Target: Asp23/Gls24 family envelope stress response protein from an unclassified Spiroplasma, possibly a single domain.

Target sequence: MYLNVKQSEKGSINIAEGVVAGILKEQINRFILKSVKDFDIRVFISSDRSIYITINMFLSKTEDAITLSESAIIASVNKSVKTLTNLTPKNVAFAYIKK

Starting antibody Fv, numbered sequentially along each chain: VH: EVQLQQSGPELVKPGASVKMSCKASGYSLTDYLMHWVKQKPGQGLEWIGYINANVGITKYNEKFKGKATLTSDKSSSTAYMELSSLTSEDSAVYYCARFMSLAYWGQGTLVTVSA VL: DIVMTQSPATLSVTPGDRVSLSCRASQSVGYYFHWYRQKSHESPRLLIKYGVVLASGIPSRFSGSGSGSDFTLSINSVEPEDVGVYYCQNSYRNIYTFGSGTKLEIK

Folding the sequences together gives this model.
């Protein structure tokens, strides 16, 4: 499935970032372990069309062990972004945040 | 061919509990969140919560905390919802559903609470 | 809690008409916004995901627009099979809320 972005002046890039973030969140929900209470995904597409992805994992303060397959998540993200945009992300970064 | 097959209708008395099932076939229950949705006759849709069968986590709409309990059994590929302390406000059709990428809904379980 | 307000409550149209259904969220939900249709005696069916993405198997006469807090579902040329109740849904921060519905009727 390709993302069809209709050009208006500056709004189309922001629409693509948000839609891609939503689809990626759907794709990785199943990898989220007990220690992760919630997560979000931020997608940034730079002016040179480089794609940067940050995955914020919000941890339970009662869970200290993190057993998360980052490689499985990265593989899923790379596949999804390639399908949607025909590009591979320059970076997929993880942030682990206790709340 | 993904299917969500729900248990049959229930007629129950006020104050009782009921446990209904949703059997998933055509995919692994651990691959997607299983949601539950309430619909009173002639009314709209109300989200109850979900279970993440892969990691054993539930999330509830605040309105249904204490009313609904979501569980699953991976070996039978079945999700369950138990409703406790039933009142006439609980008379509804209850759906299990898989949202988003390829959305699928069960056929619904009718619960009628009658004195 | 995010309240989803749909309008109109009921819409009566003639086949071939172009129609638009409105949904407003009480706060911004970004692109975490979806449209469903429920035909009589059936389970709901996803039409539009993430505000603008047509779901698999849905005819191209359906489209979605908007983001943030104001969303529109459009049907370019209504067909008799489009009768049903249309619900918007947000999924912001893994909390799911449905609108009250718009009933679409054919004259």
């Amino acid at each position: 499935m390709y993302l069809n972005v209709k050009q208006s002046e500056k709004g189309s890039i922001n629409i693509a970032e948000g839609v891609v973030a939503g689809i990626l969140k759907e794709q990785i929900n199943r990898f989220i372990l007990k220690s992760v209470k919630d997560f979000d995904i931020r997608v940034f597409i730079s002016s040179d069309r480089s794609i940067y992805i940050t995955i914020n994992m919000f941890l339970s303060k009662t869970e200290d062990a993190i057993t998360l397959s980052e490689s499985a998540i990265i593989a899923s993200v790379n596949k999804s972004v390639k399908t949607l945009t025909n590009l591979t992300p320059k970076n997929v970064a993880f942030a682990y945040i206790k709340k | 061919e993904v299917q969500l097959q729900q248990s049959g209708p229930e007629l129950v008395k006020p104050g009782a509990s009921v446990k209904m099932s949703c059997k998933a076939s055509g995919y692994s229950l651990t691959d997607y969140l299983m949601h539950w949705v309430k619909q009173k006759p002639g009314q709209g849709l109300e989200w109850i919560g979900y279970i993440n069968a892969n990691v054993g986590i539930t999330k509830y709409n605040e309105k249904f905390k204490g009313k609904a309990t979501l569980t699953s059994d991976k070996s039978s590929s079945t999700a369950y919802m138990e409703l406790s302390s039933l009142t006439s406000e609980d008379s509804a059709v209850y759906y299990c559903a898989r949202f988003m990428s390829l959305a699928y809904w069960g056929q619904g379980t009718l619960v009628t609470v009658s004195a | 809690d995010i309240v989803m307000t749909q309008s109109p409550a009921t819409l009566s149209v003639t086949p071939g008409d172009r129609v638009s259904l409105s949904c407003r969220a009480s706060q911004s939900v970004g692109y975490y916004f979806h449209w469903y249709r429920q035909k009589s005696h059936e389970s709901p069916r996803l039409l539009i995901k993430y505000g603008v993405v047509l779901a698999s198997g849905i005819p191209s006469r359906f489209s979605g627009s908007g983001s943030g807090s104001d969303f529109t579902l459009s049907i370019n040329s209504v067909e008799p099979e489009d009768v049903g109740v249309y619900y918007c849904q947000n999924s912001y921060r893994n909390i799911y809320t449905f609108g009250s519905g718009t009933k679409l009727e054919i004259k």

All structures and binding effects here were computed rather than measured, and may be mistaken.

## Mutant 1

Heavy-chain Phe99 to Met with light-chain Tyr31 to Arg was predicted to bind far more weakly. Phe99 had made no stable contact, whereas Tyr31, in CDR-L1, had rested against target Ile15, Gly18 and Val19. The mutant could not be docked reliably, but charged arginine plausibly suited that nonpolar patch poorly.

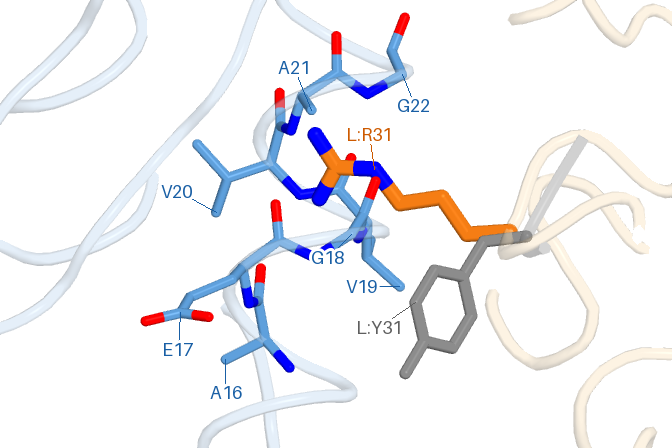
Light-chain Tyr31 to Arg, overlaid on the earlier pose near target Gly18 and Val19, with the old side chain gray, the new one orange and the target blue. Each close-up shows one of several predicted models, with close polar atoms joined by dashes; the description keeps to bonds found in a majority of the models.

## Mutant 2

Light-chain Ile95 to Thr was predicted to be neutral. Neither side chain at this CDR-L3 position consistently touched the target, and the starting Fv remained the working design.

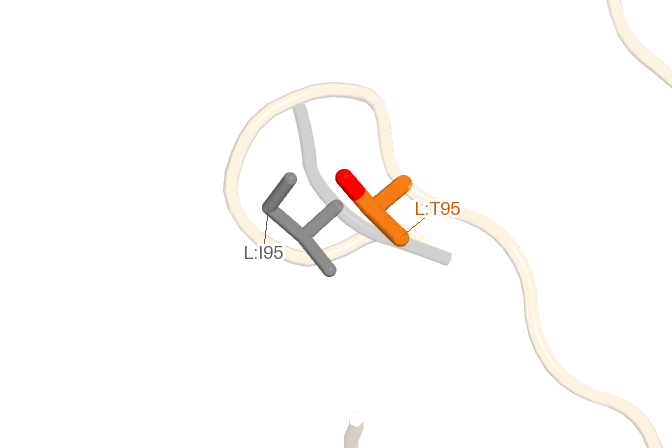
Light-chain Ile95 to Thr, with no target residue close enough to draw.

## Mutant 3

For light-chain Tyr50 to Pro, the prediction was strongly deleterious. This CDR-L2 tyrosine had covered target Val19, Gly22 and Ile23 and hydrogen-bonded to the Gly22 backbone. No dependable binding geometry emerged for proline, which lacks both the aromatic ring and the hydroxyl and may have distorted the loop.

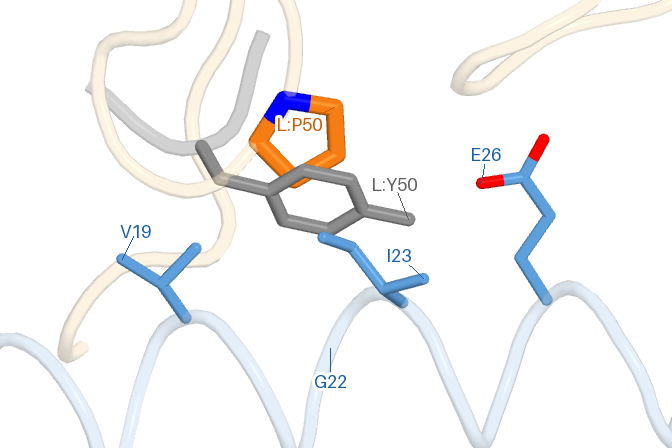
Light-chain Tyr50 to Pro, overlaid on the earlier pose near target Val19, Gly22, Ile23 and Glu26.

## Mutant 4

Heavy-chain Ser101 to Gly plus light-chain Val53 to Thr was predicted to bind worse. Ser101 had only grazed target Gln27, and Val53 target Met1 and Val19. Those marginal contacts offered little explanation, and the mutant's placement was uncertain.

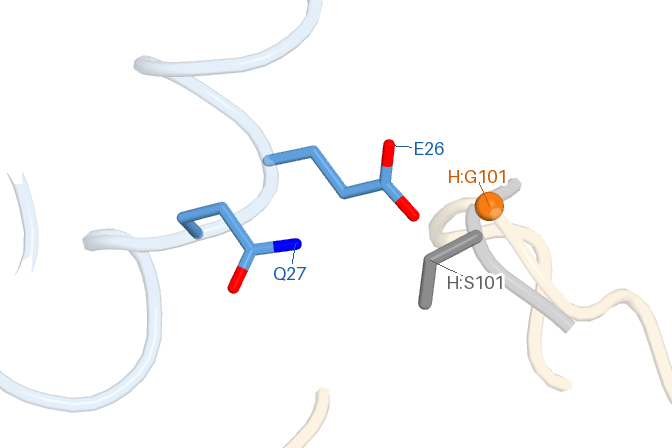
Heavy-chain Ser101 to Gly, overlaid on the earlier pose near target Glu26 and Gln27.

## Mutant 5

Combining heavy-chain Leu33 to Ser, heavy-chain Asn54 to Leu and light-chain Tyr32 to Phe was predicted to be highly deleterious. Leu33 had brushed target Asn29, and Tyr32 had lain against target Gly22. Asn54, in CDR-H2, had packed against target Arg30 and hydrogen-bonded to its backbone, which a leucine side chain cannot do. That loss may have contributed, although the complex was not modelled reliably.

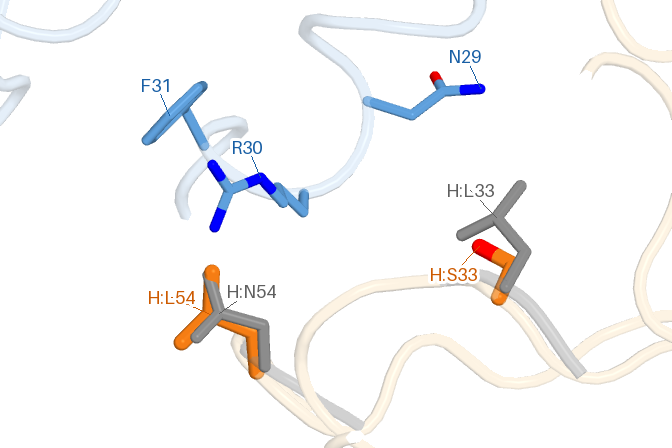
Heavy-chain Asn54 to Leu and Leu33 to Ser, overlaid on the earlier pose near target Asn29, Arg30 and Phe31.

## Mutant 6

With heavy-chain Asp31 to Gln, light-chain Tyr31 to Thr and light-chain Tyr32 to His, the Fv was predicted to bind much worse. Glutamine lacked the charge for Asp31's salt bridge to target Arg30, and smaller residues replaced both tyrosines lining the target helix around Gly18 and Gly22. The resulting pose was unreliable, and any of these changes could have been responsible.

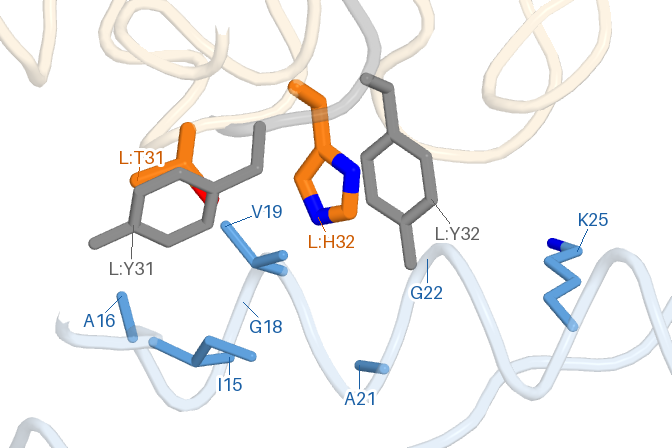
Light-chain Tyr31 to Thr and Tyr32 to His near target Ile15, Gly18, Val19 and Gly22.

## Mutant 7

Heavy-chain Ile57 to Val was predicted to bind more tightly and became the working design. Both side chains sat against target Lys34, while elsewhere light-chain Arg93 gained contact with target Asp38. Trimming a carbon from CDR-H2 may have let the Fv settle differently, though the local contacts did not explain the gain.

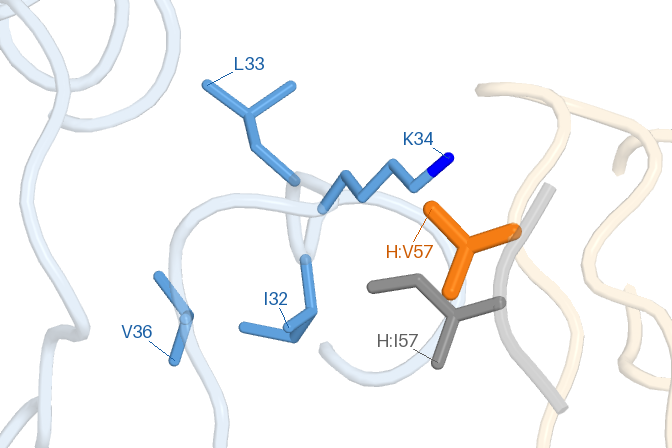
Heavy-chain Ile57 to Val near target Ile32, Leu33 and Lys34.

## Mutant 8

Heavy-chain Asn54 to Thr together with light-chain Asn94 to Ile was predicted to be deleterious. Thr54 kept only a light touch on target Arg30, without the backbone hydrogen bond. Ile94 gave up a hydrogen bond to target Asn29 for glancing contacts with target Lys25, Lys37 and Asp38. Light-chain Tyr50 also lost its bond to target Gly22. These polar losses apparently outweighed new contacts from light-chain Tyr32 and Arg93.

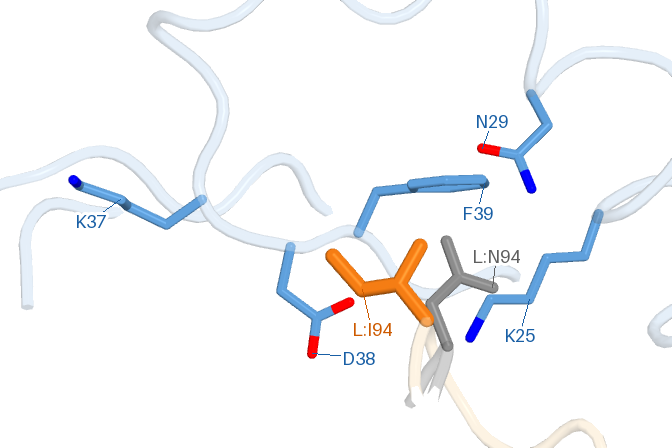
Light-chain Asn94 to Ile near target Lys25, Asn29, Lys37 and Asp38.

## Mutant 9

Heavy-chain Val55 to Thr and Ser101 to Asn were jointly predicted to be beneficial, and both entered the working design. Val55 had contacted only target Leu33. Threonine, similar in shape but bearing a hydroxyl, reached target Phe31, Ile32 and Leu33 and hydrogen-bonded to the Ile32 backbone. In CDR-H3, Asn101 traded serine's hydrogen bond with target Gln27 for one with the target Ile23 backbone, and leaned on Ile23 and Glu26. Heavy-chain Met100 lost contact with target Glu26. Either mutation could have supplied the gain.

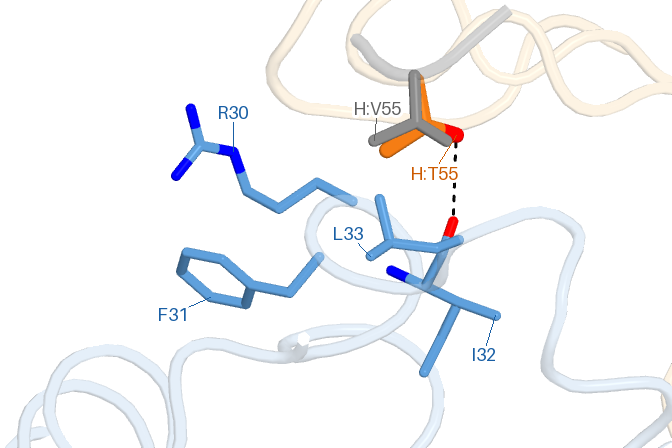
Heavy-chain Val55 to Thr beside target Phe31, Ile32 and Leu33.

## Mutant 10

The pairing of heavy-chain Phe99 to Ser and light-chain Gly51 to Ala was predicted to bind more weakly. Position 99 only skimmed target Glu26 before and after, and position 51 made no lasting contact. However, heavy-chain Asn101 lost its hydrogen bond and packing with target Ile23, suggesting an indirect effect on CDR-H3.

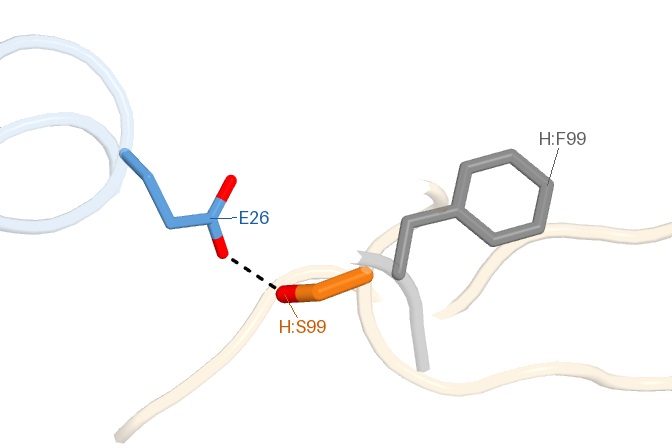
Heavy-chain Phe99 to Ser near target Glu26.

## Mutant 11

Heavy-chain Phe99 to Ser, Asn101 to Ser and Ala103 to Asp were together predicted to bind better, and this became the working design. Ser99 now hydrogen-bonded to target Glu26. Ser101, in place of asparagine's contacts with target Ile23, bonded to Glu26 through both side chain and backbone. Heavy-chain Met100 settled against target Gly22, Lys25 and Glu26.

Small hydrogen-bond donors suit a carboxylate, and apparently outweighed two drawbacks: Asp103 brought a like charge near Glu26 where alanine had made no contact, and light-chain Asn94 lost its bond to target Asn29. The contrast with mutant 10 suggested that Ser99's effect depended on its neighbors.

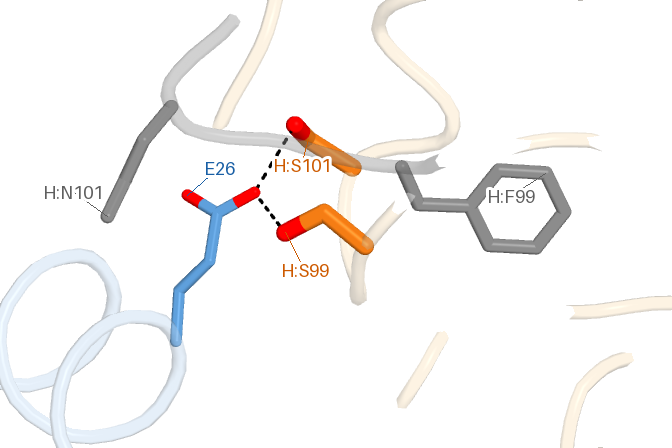
Heavy-chain Asn101 to Ser and Phe99 to Ser near target Glu26, with the old binder overlaid on the new pose.

## Mutant 12

Heavy-chain Gly56 to Asp was predicted to leave binding about unchanged and was not kept. Despite lying between two contacting CDR-H2 residues, neither glycine nor aspartate engaged the target consistently.

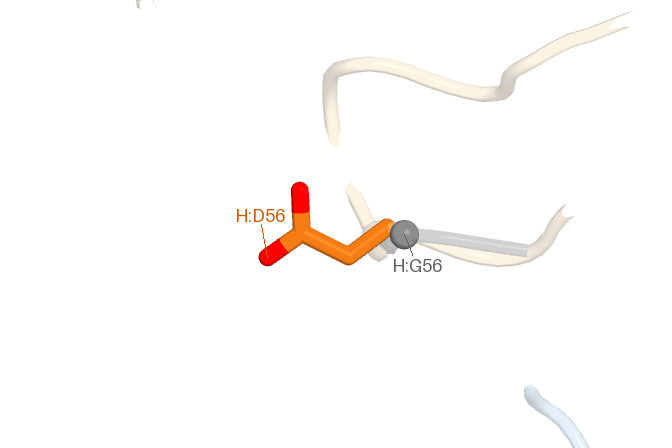
Heavy-chain Gly56 to Asp, with no target residue within drawing range.

## Mutant 13

Heavy-chain Thr30 to Asp, light-chain Tyr31 to Ala and light-chain Val52 to Thr gave a mutant predicted to bind far worse. Ala31 still met target Gly18 and Val19 but no longer reached Ile15, and Thr52 lost valine's faint contact with that same residue. Position 30 stayed marginal to target Arg30. Heavy-chain Thr55 lost its backbone bond to target Ile32, and packing by heavy-chain Asn54 and light-chain Val53 also lapsed. Every mutant lacking light-chain Tyr31 fared much worse, suggesting its ring mattered, although it was never changed alone.

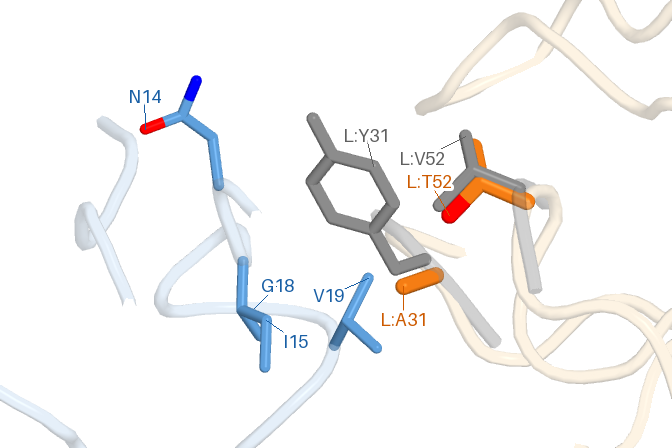
Light-chain Tyr31 to Ala and Val52 to Thr near target Ile15, Gly18 and Val19.

## Mutant 14

Heavy-chain Thr55 to Ile was predicted to be severely deleterious. Isoleucine kept contact with target Ile32 and Leu33 and added Lys34, but could not hydrogen-bond to the Ile32 backbone. Heavy-chain Asn52 also lost its bonds to the backbone of target Asn29 and Arg30, and heavy-chain Asp31's salt bridge with Arg30 gave way to simple packing. Threonine's compact size and hydroxyl therefore probably supported a wider polar network, consistent with the gain when it replaced valine.

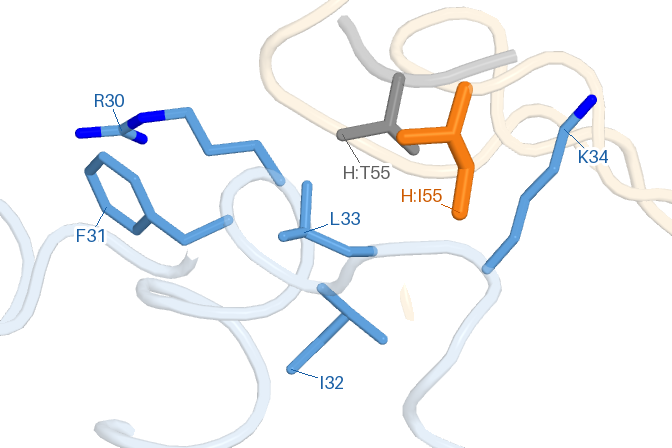
Heavy-chain Thr55 to Ile near target Arg30, Ile32, Leu33 and Lys34.

## Mutant 15

Heavy-chain Gly56 to Asp with light-chain Gly51 to Ala was predicted to be neutral, so the working design stood. Neither position held a persistent target contact before or after, and the two glycines appeared dispensable here.

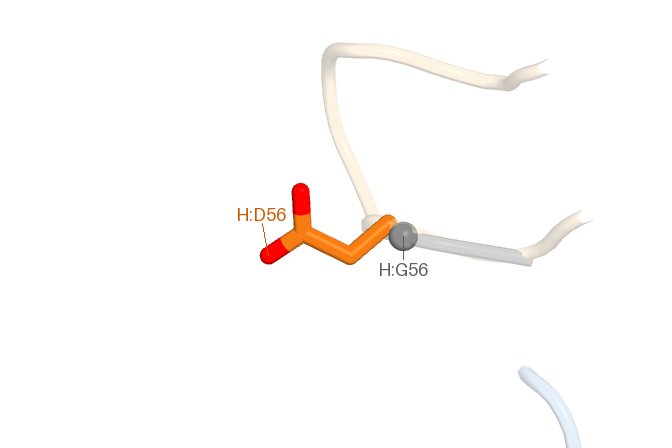
Heavy-chain Gly56 to Asp, with no target residue near enough to appear.

## Mutant 16

Heavy-chain Asp31 to Met, heavy-chain Asn54 to Ser and light-chain Leu54 to Met were collectively predicted to bind more weakly. Met31 and Ser54 only grazed target Arg30, forfeiting the salt bridge and the backbone hydrogen bond, respectively. The light-chain position made no stable contact either way, so the loosened hold on Arg30 was the likeliest cause.

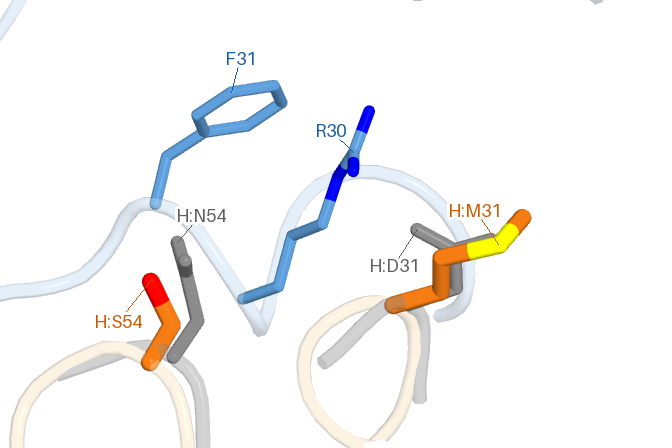
Heavy-chain Asn54 to Ser and Asp31 to Met near target Arg30 and Phe31.

## The final design and the target's preferences

Mutant 11 was best overall, with a confidently modelled interface and far better predicted binding than the starting Fv. It carried heavy-chain Val55 to Thr, Ile57 to Val, Phe99 to Ser and Ala103 to Asp, with Ser101 restored.

Final sequence: VH: EVQLQQSGPELVKPGASVKMSCKASGYSLTDYLMHWVKQKPGQGLEWIGYINANTGVTKYNEKFKGKATLTSDKSSSTAYMELSSLTSEDSAVYYCARSMSLDYWGQGTLVTVSA VL: DIVMTQSPATLSVTPGDRVSLSCRASQSVGYYFHWYRQKSHESPRLLIKYGVVLASGIPSRFSGSGSGSDFTLSINSVEPEDVGVYYCQNSYRNIYTFGSGTKLEIK

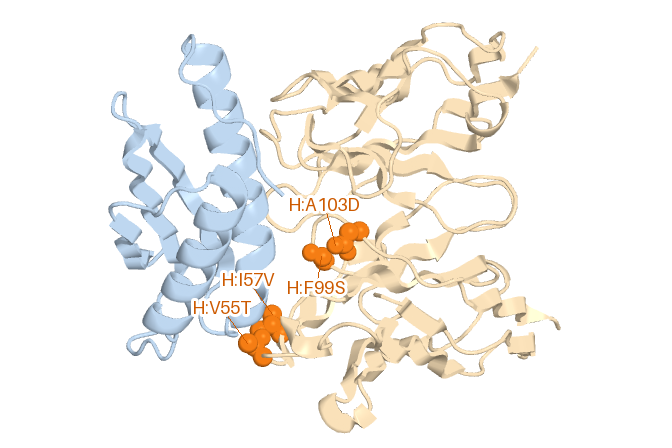
The final complex, with the target pale blue, the binder pale orange and side chains that differ from the start as orange spheres.

The predictions favored aromatic cover for the target helix from Ile15 to Ile23, supplied by light-chain Tyr31, Tyr32 and Tyr50. Around target Glu26, they favored small hydrogen-bond donors, heavy-chain Ser99 and Ser101, flanking a packed Met100. Heavy-chain Asp103 accompanied that arrangement, but its own value was untested.

At target Asn29 to Lys34, the preference was for an acidic partner for Arg30, heavy-chain Asp31, and compact polar groups to bind the target backbone, heavy-chain Asn52, Asn54 and Thr55. Valine was preferred over isoleucine at heavy-chain 57.

The clearest changes to avoid were proline at light-chain 50 and isoleucine at heavy-chain 55, each tested alone. Mutants replacing light-chain Tyr31 or Tyr32, or heavy-chain Asp31 or Asn54, were also disfavored, though always alongside other mutations.